The binder covers a patch on the starvation-inducible DNA-binding protein from Chitinophagaceae, made of an extended loop and the helices around it. The loop offers exposed backbone and some hydrophobic side chains, while the helices carry a mix of acidic and basic residues.

Target sequence: MTTMTAKATTEKHKEMKANIGISEKNLQAVALELNKCLADLMVLYTKTRNYHWNIEGSNFMEMHKFYENQYEELAEAIDAMAERIRALGHYAEGRLSDFLKLTSLVEQEYTNDQQVQLGHLLDDHETIIRNLRRLIDELDEKYKDKGTSDFLTGLLTSHEKTAWMIRSYLK

Starting binder, a 75-residue minibinder: MSFIERLFSSMPVFRKNPDDRRVRQLLRYAVQSWDVHGGDPEALIEALRRRVAAEGPDSPLARIVEALAAELLRR

All structures here are predicted, and each effect on binding is a computational judgment of the modelled interface, with nothing measured.

The binder's third helix follows the target loop, T103 to E109, and reaches the target's L100 and K101 at one end and D123 at the other. Its fourth helix meets the target's K36, D40, S104, R130 and R134. Each variant carries a mutation in the binder and is compared with the incumbent, the best design up to that point.

The first variant is Q25Y, in the third helix, where the glutamine hydrogen-bonds to the target's Q108. Against the target, the Q25Y form is predicted to perform worse than the incumbent. The tyrosine gives up Q108, bonds to the backbone of the target's G119 and rests against D123. These new contacts apparently do not make up for leaving the loop, and Q25 stays.

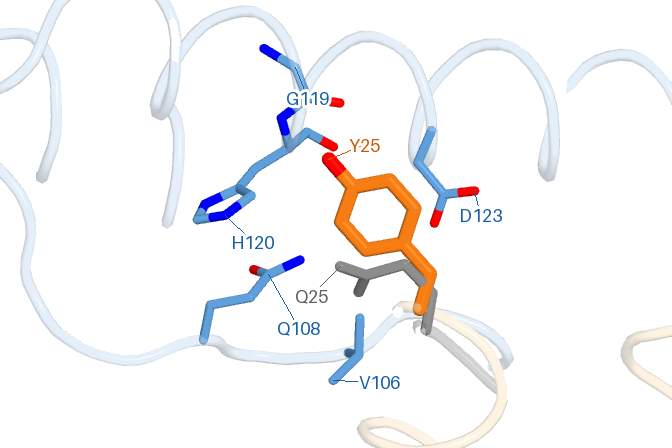
Q25Y beside the target's Q108, G119 and D123, with the old side chain gray, the new one orange and target residues blue. Throughout, dashed lines are the polar contacts of just the one model drawn; the discussion ignores those that don't recur across predictions.

R51I replaces a fourth-helix arginine that hydrogen-bonds to the backbone of the target's S104. The computed result is a regression from the incumbent. Isoleucine makes no lasting contact and the binder shifts, losing both the bond from Q25 to the target's Q108 and the contact of Y29 with the target's L105. A short hydrocarbon side chain cannot donate a hydrogen bond, so the arginine probably helps hold the binder in register along the loop. It is retained.

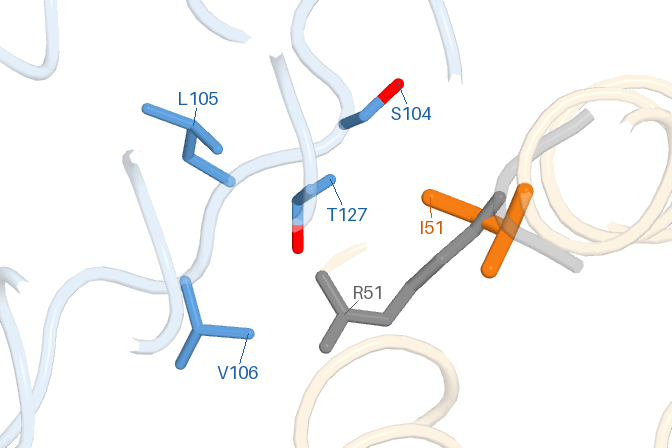
R51I with the target's S104, L105, V106 and T127.

Q32F changes a third-helix glutamine that bonds to the backbone of the target's L105 and E107 while lying against V106. The mutation is predicted to be strongly unfavorable for binding. The variant cannot be placed reliably on the target, so its contacts are unknown. A glutamine amide can both donate and accept hydrogen bonds, which suits exposed backbone, and the phenyl ring probably has no way to replace that pairing.

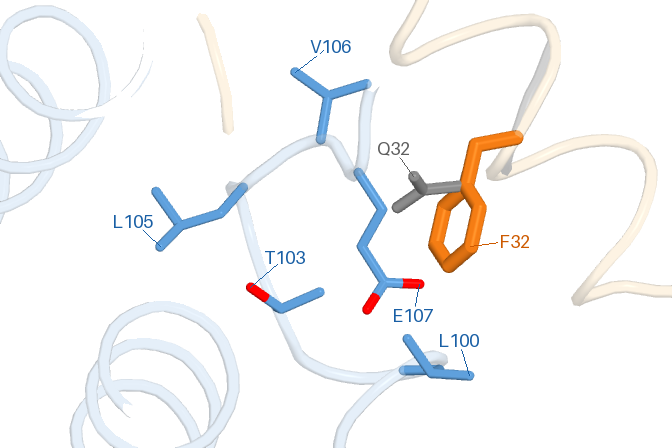
Q32F, laid onto the incumbent's pose, near the target's L105, V106 and E107.

With glutamine restored, Q32H puts a polar ring in place of the same link to the target's L105 and E107. This form is expected to perform far worse than the incumbent. Again no dependable binding position emerges. Histidine can form hydrogen bonds, so polarity alone seems insufficient, and the reach and geometry of the amide probably matter too. Q32 remains.

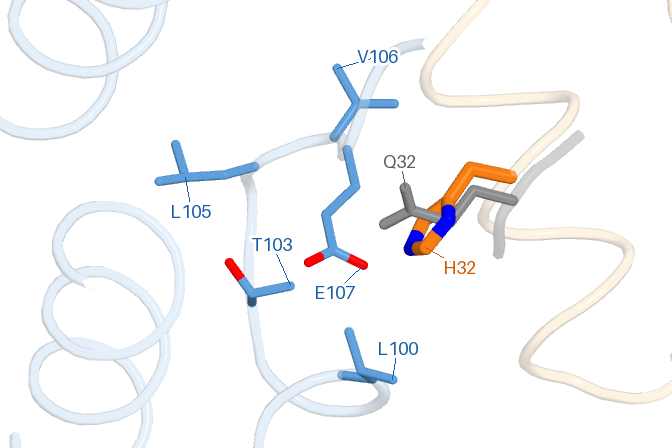
Q32H near the target's L105, V106 and E107.

A47V enlarges a fourth-helix alanine that has no regular contact with the target. The prediction shows essentially no change from the incumbent. Valine only grazes the target's K101, which likely buries too little surface to matter. The alanine is kept.

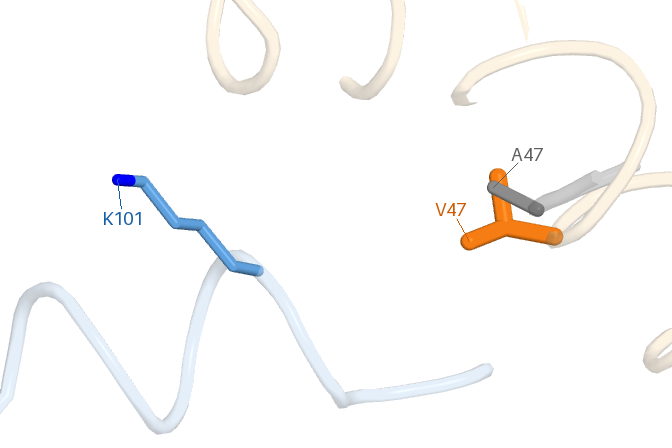
A47V and the target's K101.

V36H alters the third-helix valine that sits against the target's L100 and K101. It is computed to be unfavorable for binding. Histidine stays against L100 and bonds to its backbone, but loses K101. A compact hydrophobic group may fit the leucine and the lysine's hydrocarbon stem better than a polar ring does, even a ring that finds a hydrogen bond. The binder keeps V36.

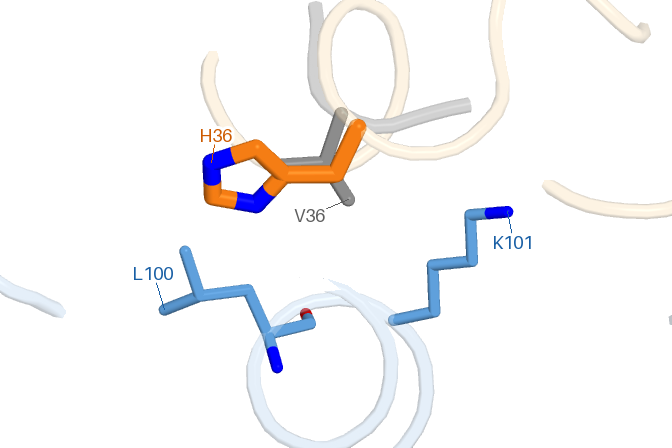
V36H with the target's L100 and K101.

A54G removes the fourth-helix methyl group that rests on the target's R130. In the model, the A54G form performs better than the incumbent. Glycine itself hardly meets R130, but the neighboring E55 now lies against that arginine as well as forming a salt bridge with it. The binder's Q25 also settles against the target's D123, while R21 loses its salt bridge there. Glycine usually costs helix stability, but here the extra room may let E55 and R130 fit together more closely. A54G becomes the incumbent.

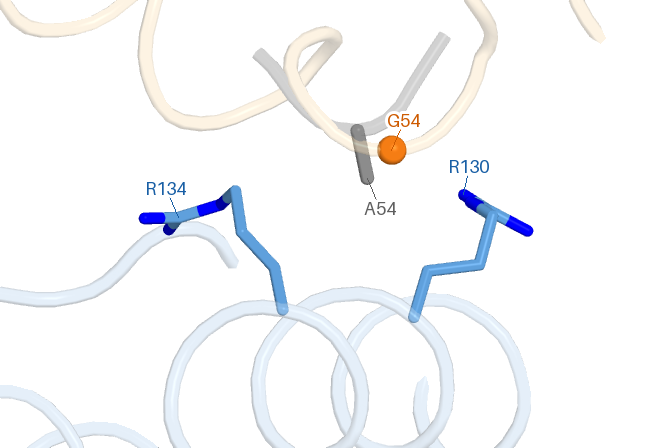
A54G with the target's R130 and R134.

On that background, E55D shortens the glutamate that both touches and pairs with the target's R130. The modelled outcome is about level with the incumbent. Aspartate keeps the salt bridge without the close packing. The binder's R21 gains contact with the target's G119, including a backbone hydrogen bond, while R22 comes near the like-charged R130. Either acid seems able to serve here, though these other shifts could mask a small cost. E55 stays.

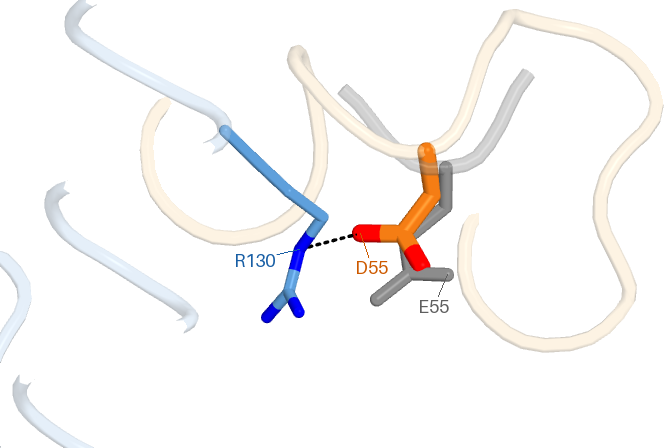
E55D and the target's R130.

Q32F returns, now alongside G54, again replacing the glutamine bonded to the backbone of the target's L105 and E107. It is predicted to be very unfavorable for binding. This time the contacts can be read: the ring lies against the target's V106 and E107 without the backbone bonds, and Q25 loses its bond to the target's Q108. This supports the inference that packing cannot substitute for the amide, and Q32 is kept.

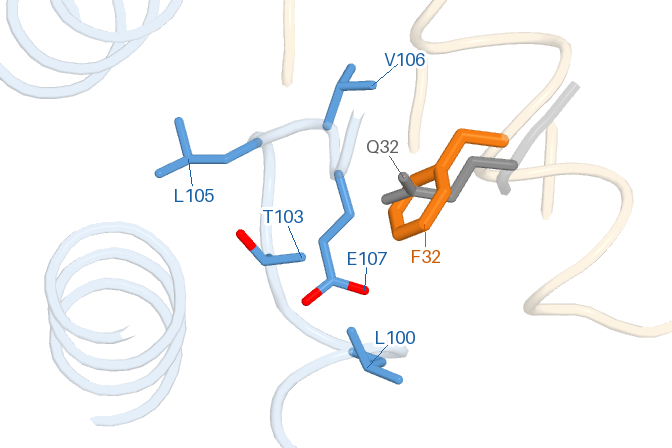
Q32F with the target's L105, V106 and E107.

A53P changes the fourth-helix alanine that touches the target's R134. This form is predicted to do worse than the incumbent. Proline has no sustained contact with the target. It also lacks a backbone NH and restricts the chain, so it may distort the helix where it approaches R134. The mutation is dropped.

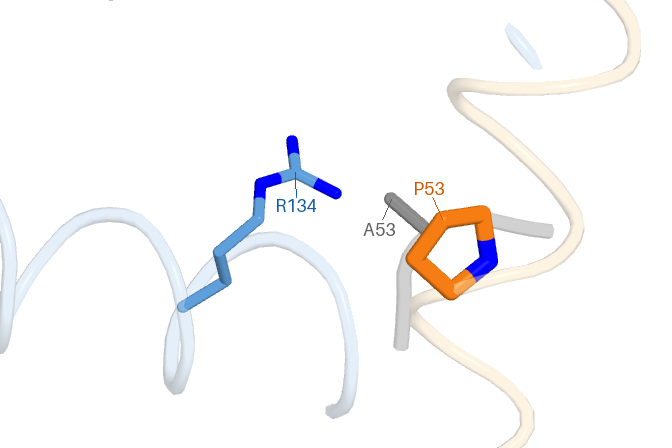
A53P and the target's R134.

A53K puts a long, positive side chain in place of the same alanine against the target's R134. The calculation gives a step back from the incumbent. Lysine keeps the R134 contact and forms a salt bridge with the target's E138. Elsewhere, the binder's R28 meets the target's V106, and R21 pairs with the target's D123 while Q25 and R51 lose their contacts with it. The contacts give no clear explanation, although a positive charge beside R134 may be costly. Alanine, small and at home in a helix, remains.

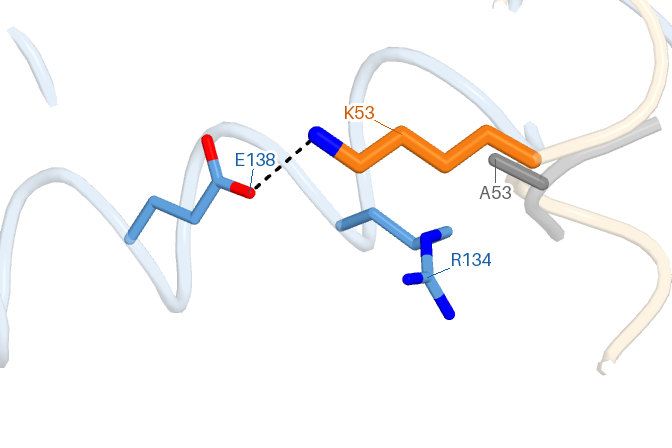
A53K with the target's R134 and E138.

Y29H replaces the third-helix tyrosine that bonds to the backbone of the target's T103 and lies across S104, L105 and V106. It is computed to be highly unfavorable for binding. The model finds no trustworthy arrangement of the complex. Histidine is smaller and more polar, and probably can neither cover the same stretch of loop nor reach as far as the tyrosine hydroxyl. Y29 is retained.

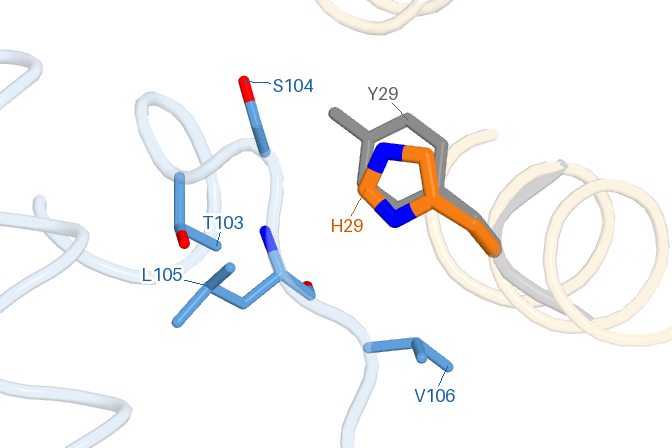
Y29H, overlaid on the incumbent's pose, with the target's T103, S104, L105 and V106.

R50Y changes a fourth-helix arginine that, in the incumbent, presses against the target's K36 and brings like charges together. Against the target, the R50Y form is expected to outperform the incumbent. Tyrosine nestles against the target's K36, T103 and S104 and hydrogen-bonds to D40. The likely benefit is that a neutral ring removes the repulsion and fills the space between helix and loop, while its hydroxyl satisfies the acid. Elsewhere, the binder's R21 regains the target's D123 as Q25 and R51 leave it, and R22 moves near the target's R130. R50Y joins A54G in the new incumbent.

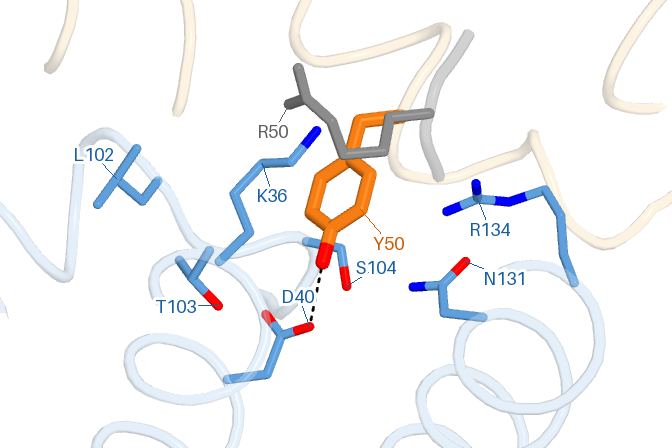
R50Y with the target's K36, D40, T103 and S104.

Q25Y is tried on this background, where the glutamine still bonds to the target's Q108. The prediction puts it on a par with the incumbent. The ring now lies against the target's Q108, H120 and D123. The binder's R28 forms a salt bridge with the target's E109, and R51 replaces R21 as the partner of D123. Staying in touch with Q108 may be why tyrosine is tolerated here when it was costly earlier. Neither setting shows a gain, so Q25 stays.

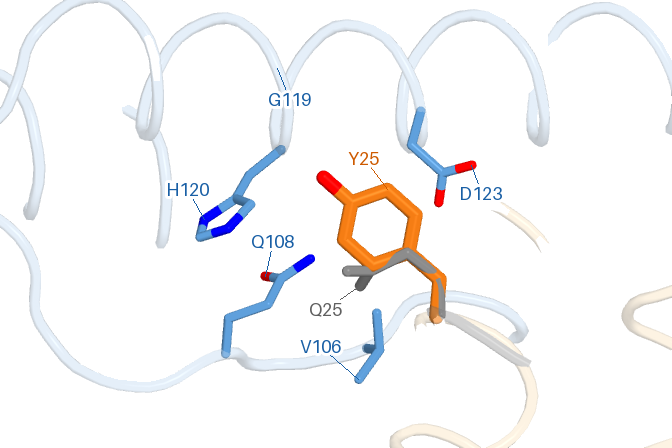
Q25Y with the target's Q108, H120 and D123.

L27F enlarges a third-helix leucine that has no persistent contact with the target. It is predicted to be roughly neutral for binding. Phenylalanine also stays clear of the target, which probably explains the result, and the target's D123 again trades the binder's R21 for R51. The incumbent stands.

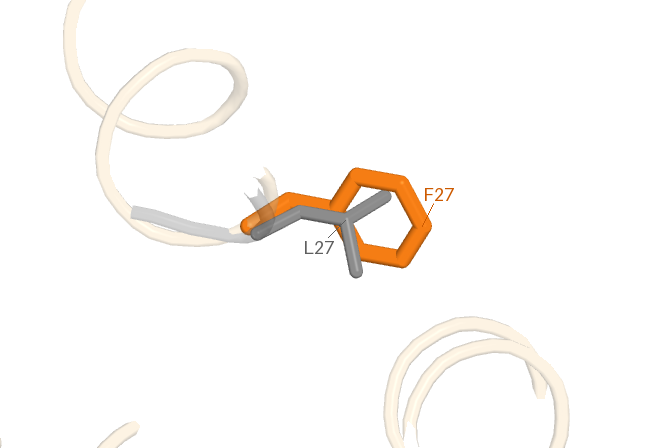
L27F, with no target residue close enough to be drawn.

The best design overall carries A54G and R50Y. Its interface is modelled with confidence, and it is predicted to bind far better than the starting binder.

Final sequence: MSFIERLFSSMPVFRKNPDDRRVRQLLRYAVQSWDVHGGDPEALIEALRYRVAGEGPDSPLARIVEALAAELLRR

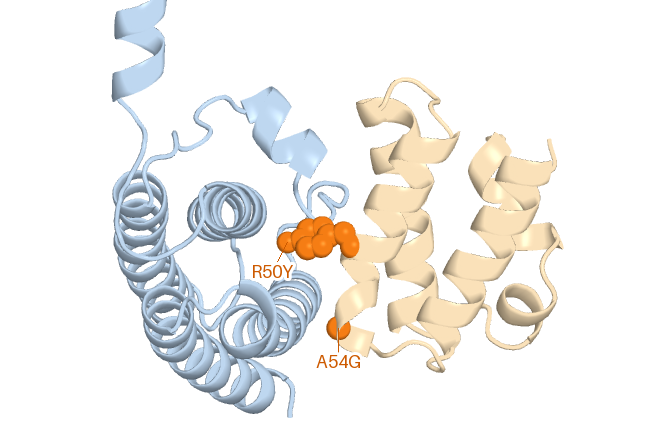
The whole final complex, with the target pale blue, the binder pale orange and side chains that differ from the start shown as orange spheres.

The predictions favor, above all, a binder that pairs with the backbone of the target loop. Binder position 32 needs the glutamine amide for the target's L105 and E107, and position 29 needs tyrosine to reach T103 and cover S104 to V106. Arginine at binder position 51 supports this grip through the target's S104. At the loop's ends, the models prefer a compact hydrophobe at position 36 against the target's L100 and K101, and glutamine at 25 for the target's Q108, with tyrosine at best its equal.

Toward the target's helices, the predictions favor a neutral aromatic with a hydroxyl at binder position 50, facing K36 and D40. Near the target's R130 and R134, they favor alanine at binder position 53, glycine at 54 and either acid at 55. The changes to avoid are rings at 32, histidine at 29 or 36, isoleucine at 51, proline or lysine at 53, and a positive charge pressed against the target's K36. Extra bulk at binder positions 27 and 47 brings no predicted benefit, and a new hydrogen bond or salt bridge is no assurance of a better fit.